Designing a minibinder against a Bacteroidales acyltransferase

Target acyltransferase sequence: MRNLYLFLYYAFLQHLPMQPMPGYNLGYLLRRWAVRHILGNRCGKDIIVKDHCYFGNGRRLTVGDRSQLGQNARLGGTITIGNDVVMGPDVVMMATSHEFARTDIP

Starting binder sequence: DPEPSLTIEADGDRAIATDSDGNRAEASASDHAEEETVDGVDYVRVRFEVNGIEVDVLVRKAAQ

Co-folded model of the target and the binder:
Amino acid sequence: MRNLYLFLYYAFLQHLPMQPMPGYNLGYLLRRWAVRHILGNRCGKDIIVKDHCYFGNGRRLTVGDRSQLGQNARLGGTITIGNDVVMGPDVVMMATSHEFARTDIP
Amino acid sequence: DPEPSLTIEADGDRAIATDSDGNRAEASASDHAEEETVDGVDYVRVRFEVNGIEVDVLVRKAAQ
């Protein structure tokens, strides 16, 4: 079930180590496995998901083949990432905040 | 009622982003100098905007 994979990802798998820690390949494998189940057909092959990547519930995220979600990334809104797109660390892309912030609600 | 969205593509040494309204922007490795190495591969970090949405990705350097 998709919600189980979301729980596993955010509670545990996002914390798994990345290079150069021993076992970093397992972290990449398990995060990819969870993200593929969260995204379904919107997830490409051979993607890399670095640690602490936050993409909300993933309902509106698409990631192409061989692309990499960066360490500590923050992805919001409807985002389609094509093939072979690589992110560095600390990327913030929020498609829910157009050219203005709504401040009319306290 | 437009739905905000962002599509990002890599095309050689450049990144292309398009929003749901058809606004398009691109950035090229040749126009930037912030280098970053990921898993032994050299990239150039490019940052740009599409209709106020910030895009921040790595692109390959041009072929040597």
């Amino acid at each position: 079930m998709r919600n189980l994979y979301l729980f596993l990802y955010y509670a545990f798998l996002q914390h798994l180590p990345m290079q150069p820690m021993p076992g970093y390949n397992l972290g990449y494998l398990l995060r990819r496995w969870a993200v593929r189940h969260i995204l379904g057909n919107r997830c490409g092959k051979d993607i890399i998901v670095k640690d602490h990547c936050y993409f909300g519930n993933g309902r509106r995220l698409t990631v192409g083949d061989r692309s990499q979600l960066g360490q500590n990334a923050r992805l919001g809104g409807t985002i389609t990432i094509g093939n072979d797109v690589v992110m560095g660390p600390d990327v913030v892309m929020m498609a829910t905040s157009h050219e203005f912030a709504r401040t009319d609600i306290p | 009622d437009p739905e905000p969205s962002l599509t990002i593509e890599a095309d050689g040494d450049r990144a292309i982003a398009t929003d749901s309204d058809g606004n398009r922007a691109e950035a090229s490795a040749s126009d930037h100098a912030e280098e970053e190495t990921v898993d032994g591969v050299d990239y150039v970090r490019v940052r740009f905007e599409v209709n106020g949405i910030e895009v921040d990705v790595l692109v390959r350097k041009a072929a040597q």

All structures here are computer models, and every binding outcome is a prediction drawn from them rather than a measurement.

Step 1. Binder Leu6 and Leu58 both hydrogen-bond to the target backbone, with Leu6 resting on target Met93 and Leu58 on Val86, Met87 and Gly88. Do L6M and L58A favour or disfavour binding?

Result: They disfavour predicted binding. The backbone bonds survive, but both side chains lose their packing, suggesting that strand pairing needs hydrophobic support. The starting design remains the running best.

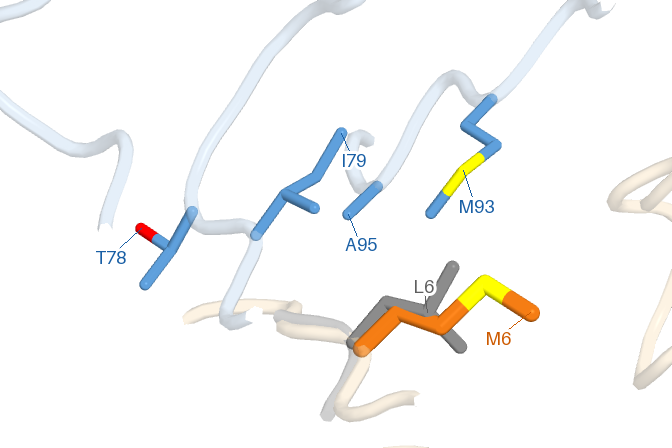
L6M near target Thr78, Ile79, Met93 and Ala95, with the old side chain gray, the new one orange and target residues blue. Throughout, dashed lines are the polar contacts of just the one model drawn; the text goes by what most predictions agree on, which may be fewer bonds.

Step 2. Binder Glu3 forms a salt bridge with target Arg60 and a hydrogen bond to Thr78, while binder Thr7 lies against target Thr80. What is the likely effect of E3Q with T7L?

Result: A large predicted loss in binding, and the model cannot place the binder reliably. Neutral glutamine cannot form a salt bridge, which may be part of the cause.

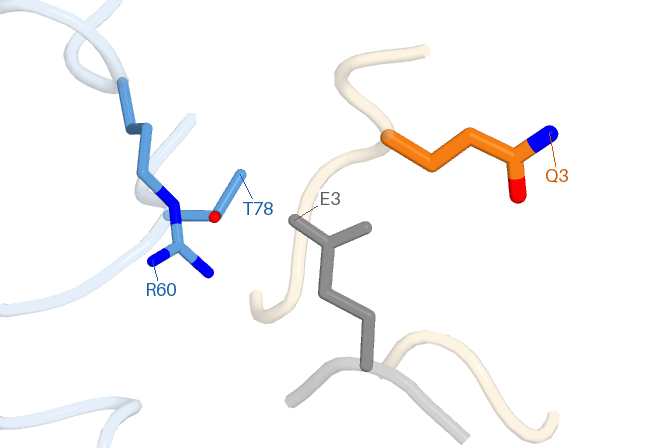
E3Q with target Arg60 and Thr78.

Step 3. Binder Tyr43 sits against target Val86, and binder Asn51 only grazes target His98. Would you expect Y43W with N51S to destabilise the complex?

Result: No, predicted stability stays about the same, and neither substitution is kept. Trp43 still covers Val86, while Ser51 has no lasting contact. Either aromatic ring seems to serve at position 43.

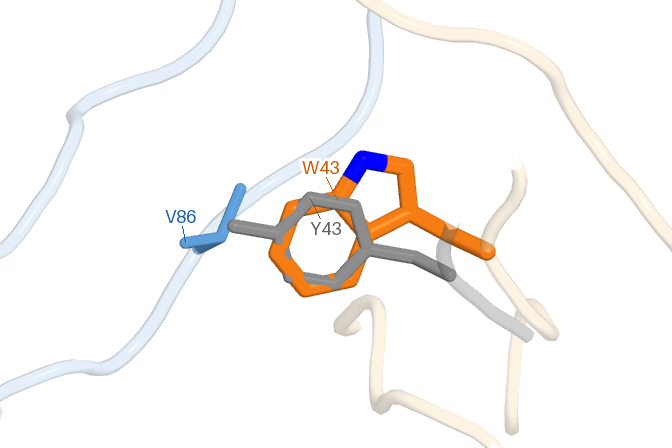
Y43W beside target Val86.

Step 4. Binder Asp39 brushes target Gln19, Ile48, Lys50 and Gln68, and binder Asp56 lies against target Val91. Might the D39Y, D56Y variant bind more poorly?

Result: Yes, much poorer binding is expected, with no dependable binding arrangement. Two small acids have become bulky rings, and either might crowd the interface.

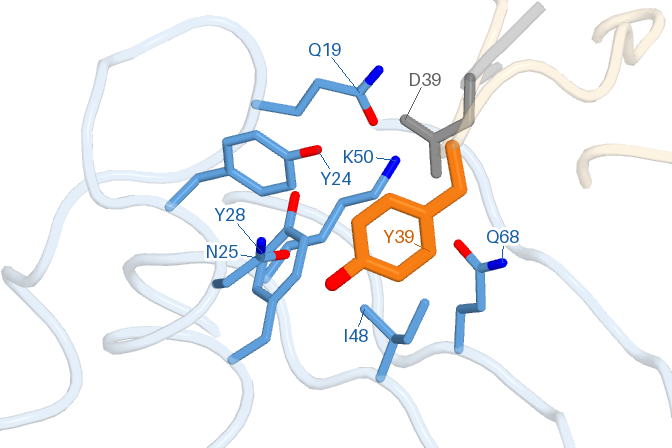
D39Y among target residues including Gln19, Ile48, Lys50 and Gln68.

Step 5. Binder Glu36 hardly reaches target Gly88 and Pro89, while binder Ile53 rests on target Ala95. Do E36Y and I53M favour or disfavour binding?

Result: They favour predicted binding, and this variant becomes the running best. Tyr36 now packs against Pro89, and Met53 keeps the Ala95 contact. Aromatic rings often sit well on proline, a plausible source of the gain, though neither substitution is tested alone.

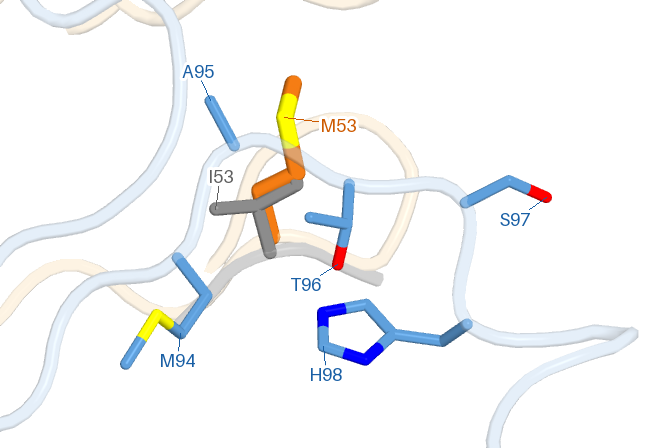
I53M beside the target stretch from Met94 to His98.

Step 6. Binder Ile8 makes backbone hydrogen bonds with target Thr80 and Gly82, and its side chain meets Met93. The binder's own Arg60 has no stable target contact. What is the likely effect of I8V with R60P?

Result: No real change is predicted, so the running best stands. Val8 keeps the backbone bonds and leans on target Ile81, while binder Leu6 takes up Met93, perhaps compensating for the smaller side chain. Binder Pro60 stays out of the interface.

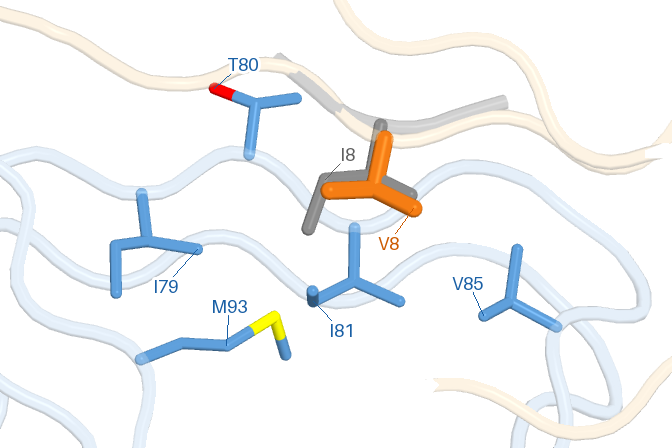
I8V with target Ile79, Thr80, Ile81, Val85 and Met93.

Step 7. Binder Asp1 has no persistent target contact, and binder Ile8 still bonds to target Thr80 and Gly82 and touches Met93. Would you expect D1G with I8V to destabilise the complex?

Result: No, the complex is predicted to be stabilised, and both substitutions join the running best. Val8 retains the backbone bonds, binder Leu6 again picks up Met93, and Gly1 makes no lasting contact. The contacts do not explain why this pair gains when the previous one does not.

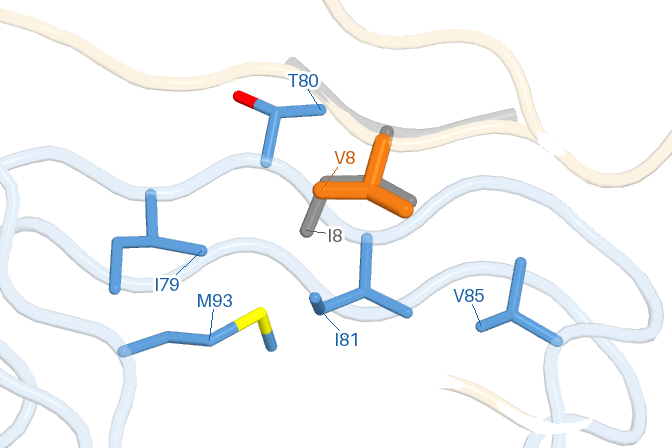
I8V shown against target Ile79, Thr80, Ile81, Val85 and Met93.

Step 8. Binder Glu54 skims target Val92 and Met93, and binder Asp56 lies on target Val91. Might the E54N, D56E variant bind more poorly?

Result: Yes, poorer binding is expected. Both positions keep their contacts, but binder Arg45 loses its hydrogen bond to the backbone of target Pro89. The longer acid at 56 may disturb that arrangement despite keeping its charge.

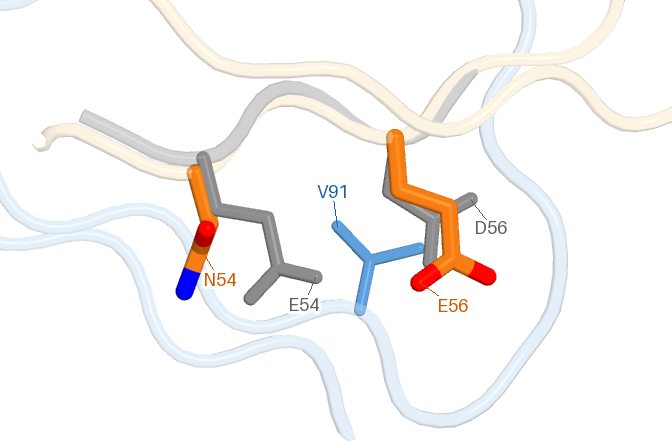
D56E and E54N, with target Val91.

Step 9. Binder Glu54 only skims target Val92 and Met93, whereas binder Leu58 bonds to the backbone of target Val86 and fits against Val86, Met87 and Gly88. Do E54L and L58Y favour or disfavour binding?

Result: They strongly disfavour predicted binding. Leu54 gains nothing, Tyr58 loses Met87, and binder Tyr36 and Arg45 both let go of target Pro89. Taken with step 1, this suggests that alanine underfills the site at 58 and tyrosine overfills it.

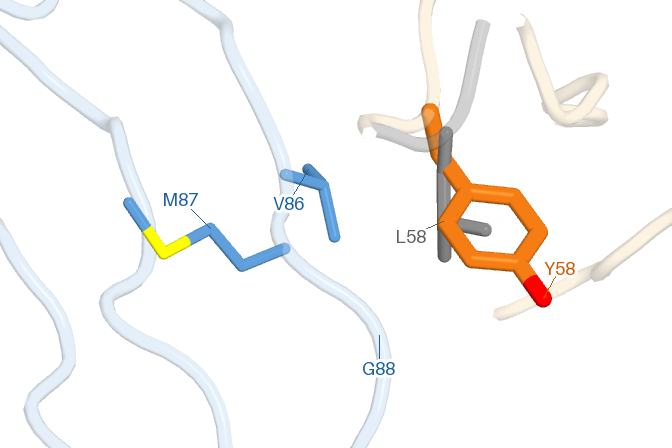
L58Y over target Val86, Met87 and Gly88.

Step 10. Binder Glu9 lightly touches target Val85, and binder Asp56 sits against target Val91. What is the likely effect of E9Q with D56T?

Result: A large predicted loss in binding. Both contacts persist, and binder Asp39 even gains a hydrogen bond to target Gln19, so the contacts do not account for the drop.

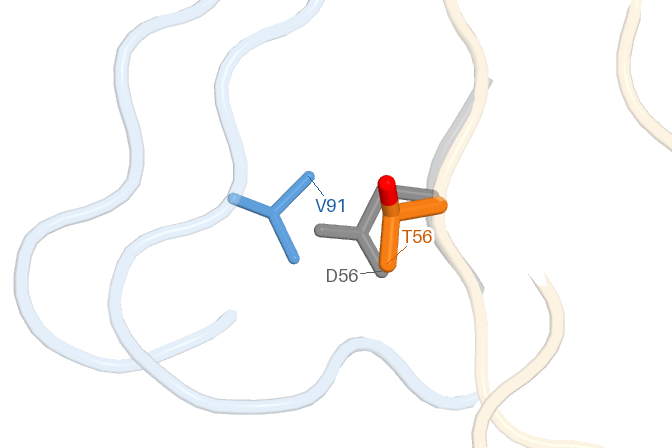
D56T beside target Val91.

Step 11. Binder Glu9 and Val55 make only glancing contact with target Val85 and Met93, respectively. Would you expect E9D with V55T to destabilise the complex?

Result: Yes, the complex is predicted to be destabilised. Both glancing contacts remain, Asp9 also brushes target Gly82, and binder Val8 gains packing on Met93. None of this explains the loss, though a polar hydroxyl at 55 might suit its surroundings less well than valine's methyl.

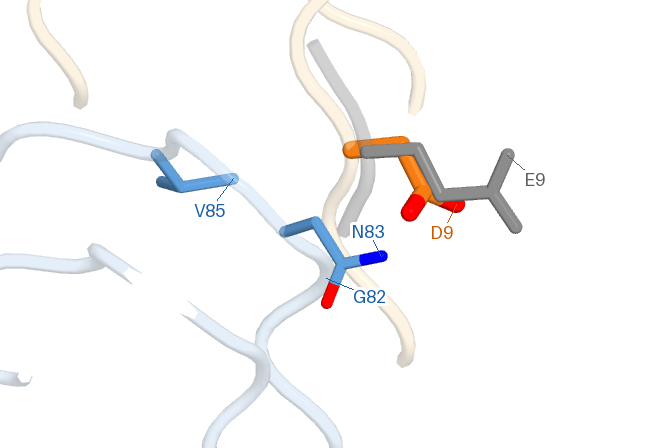
E9D near target Gly82, Asn83 and Val85.

Step 12. Binder Glu3 holds its salt bridge to target Arg60 and its hydrogen bond to Thr78, while binder Val38 grazes target Gln68. Might the E3Q, V38P variant bind more poorly?

Result: Yes, poorer binding is expected. Gln3 loses both interactions, and Pro38 loses touch with the target. Both variants carrying E3Q decline, pointing to a role for the negative charge, although proline could also disrupt the binder strand containing position 38.

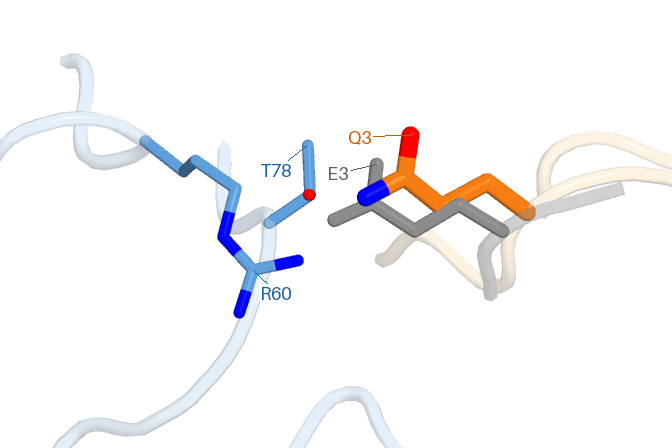
E3Q beside target Arg60 and Thr78.

Step 13. Binder Gly52, in a loop, just reaches target His98, and binder Val57 nestles against target Val85. Do G52T and V57Y favour or disfavour binding?

Result: They strongly disfavour predicted binding. The binder shifts, and neither new residue holds a target contact. Binder Val8 gains target Met93, but binder Tyr36 and Arg45 leave target Pro89, and binder Leu58 leaves target Met87. Tyrosine may not fit where valine did, or the loop may need glycine's flexibility.

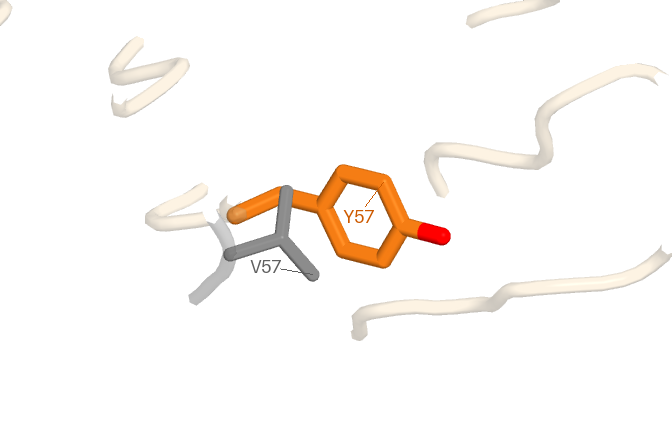
Close-up of V57Y, with no target residue drawn.

Step 14. In the running best, binder Gly52 still grazes target His98 and binder Val57 meets target Val85. What is the likely effect of G52A with V57G?

Result: A large predicted loss in binding, again with a shifted binder. Ala52 merely brushes target Met94, and Gly57 target Val91. Some new packing appears, but binder Pro4, Tyr36 and Tyr43 lose target Ala95, Pro89 and Val86, respectively. Valine's size may matter at 57, though this step and the previous one both also replace Gly52.

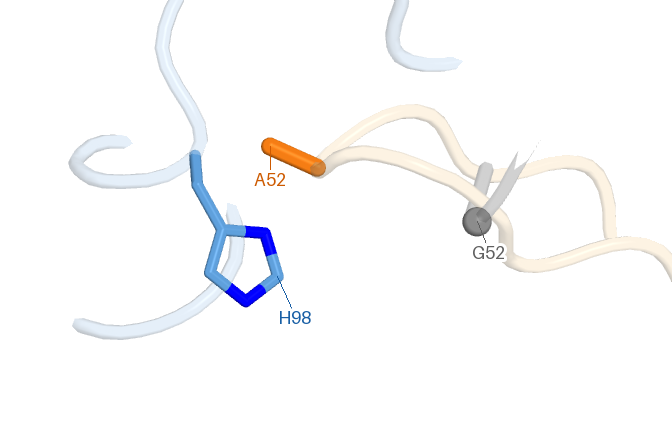
G52A with target His98.

Step 15. Binder Leu6 pairs with the backbone of target Thr78 and Thr80 and rests on Met93, while binder Tyr36 covers target Pro89. Would you expect L6Y with Y36F to destabilise the complex?

Result: No, predicted stability stays about the same, and the running best is unchanged. Phe36 keeps Pro89, so the hydroxyl appears dispensable. Tyr6 keeps the backbone bonds and trades Met93 for target Ala95. Binder Pro4 loses target Ala95 and Thr96 while binder Met53 gains target Ile79 and Met94, changes that may roughly cancel.

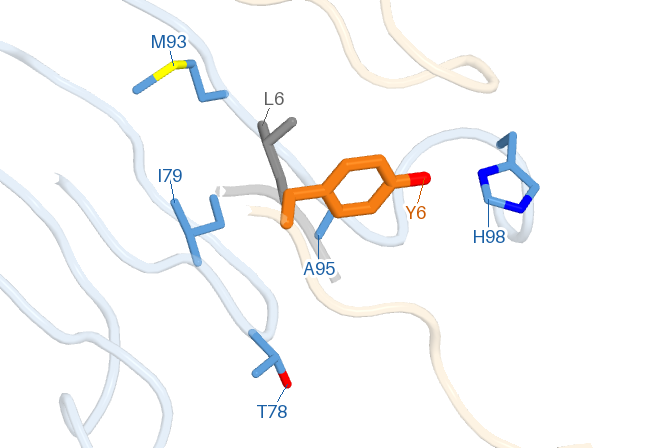
L6Y among target Thr78, Ile79, Met93, Ala95 and His98.

Step 16. Binder Val38 lightly contacts target Gln68, and binder Asp56 lies against target Val91. Might the V38R, D56Y variant bind more poorly?

Result: Yes, much poorer binding is expected, and the binder's placement is uncertain. D56Y is the substitution shared with step 4, which makes it the likelier cause.

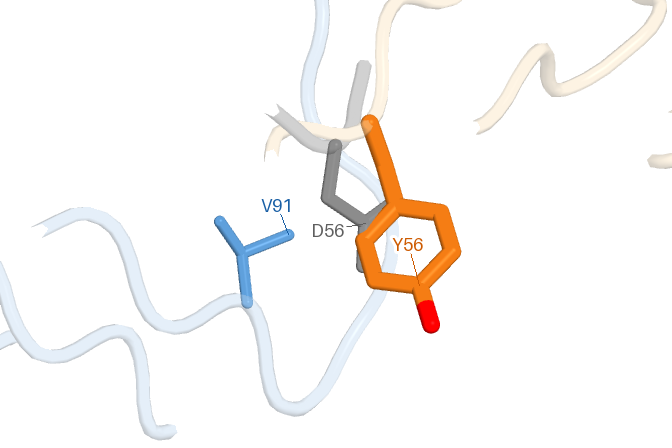
D56Y with target Val91.

Step 17. Binder Ser5 lies against target Thr78, and binder Leu6 bonds to the backbone of target Thr78 and Thr80 while touching Met93. Do S5K and L6M favour or disfavour binding?

Result: They strongly disfavour predicted binding. The binder moves, putting Lys5 against target Asp84, while Met6 loses its backbone bonds and only skims target Asp84, Val85 and Val86. Met6 keeps those bonds in step 1, so the lysine may be what upsets the strand pairing.

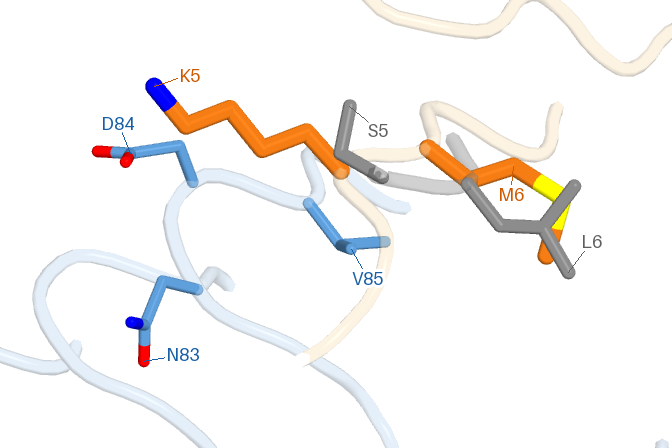
L6M and S5K, with target Asn83, Asp84 and Val85.

Step 18. Binder Asp39 grazes target Gln19, and binder Asp56 rests on target Val91. What is the likely effect of D39N with D56W?

Result: A large predicted loss in binding, with no trustworthy docked position. Every replacement of Asp56 has accompanied a decline, whether longer, branched or aromatic. Both its compact shape and its charge may matter, though it never changes alone.

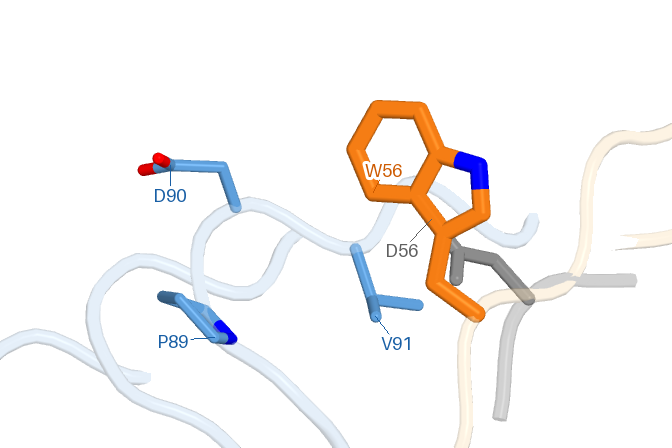
D56W near target Pro89, Asp90 and Val91.

Step 19. Binder Val8 hydrogen-bonds to the backbone of target Thr80 and Gly82, and binder Tyr36 lies on target Pro89. Would you expect V8L with Y36M to destabilise the complex?

Result: Yes, the complex is predicted to be greatly destabilised. Leu8 keeps the backbone bonds and adds packing on target Ile81, Val85 and Met93, but binder Val57 loses Val85 and Met36 makes no lasting contact. Leucine may displace its neighbour, and methionine may be a poor stand-in for a ring.

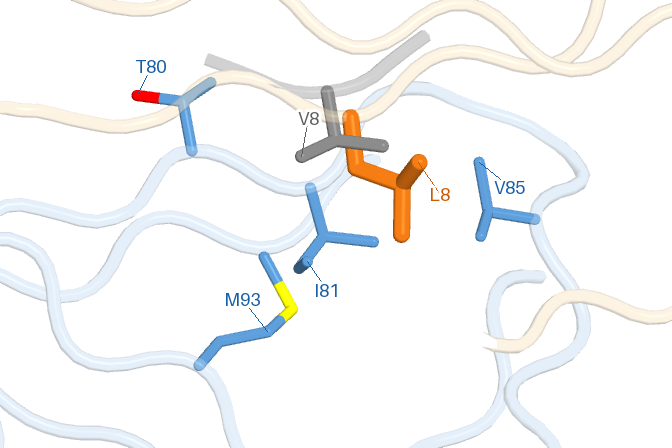
V8L with target Thr80, Ile81, Val85 and Met93.

The best design overall comes from step 7. It carries D1G, I8V, E36Y and I53M, has a confidently modelled interface, and is predicted to bind far better than the starting design.

Final binder sequence: GPEPSLTVEADGDRAIATDSDGNRAEASASDHAEEYTVDGVDYVRVRFEVNGMEVDVLVRKAAQ

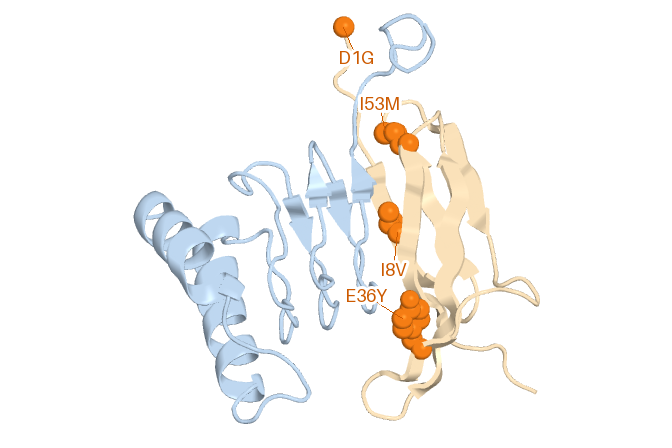
The whole final complex, with the target pale blue, the binder pale orange and side chains that differ from the start as orange spheres.

For this target, the predictions favour a binder that pairs backbone to backbone, through positions 6 and 8 with target Thr78, Thr80 and Gly82, and through position 58 with target Val86. Well-fitted hydrophobic side chains support that pairing: leucine or tyrosine at 6, valine or isoleucine at 8, valine at 57 against target Val85, and leucine at 58 across target Val86 to Gly88.

Around this core, they favour an aromatic ring at binder position 36 on target Pro89 and another at 43 on target Val86, with methionine at 53 on target Ala95. They also favour keeping binder Glu3 for target Arg60, binder Arg45 for the backbone of target Pro89, and binder Asp56 against target Val91.

The predictions disfavour neutralising binder Glu3, replacing Asp56 or Gly52, putting lysine at 5 or methionine at 6, and making 57 or 58 much larger or smaller. Because substitutions come in pairs, these preferences are inferences, firmest where a pattern recurs. Added contacts alone do not ensure better predicted binding, especially when established ones are lost.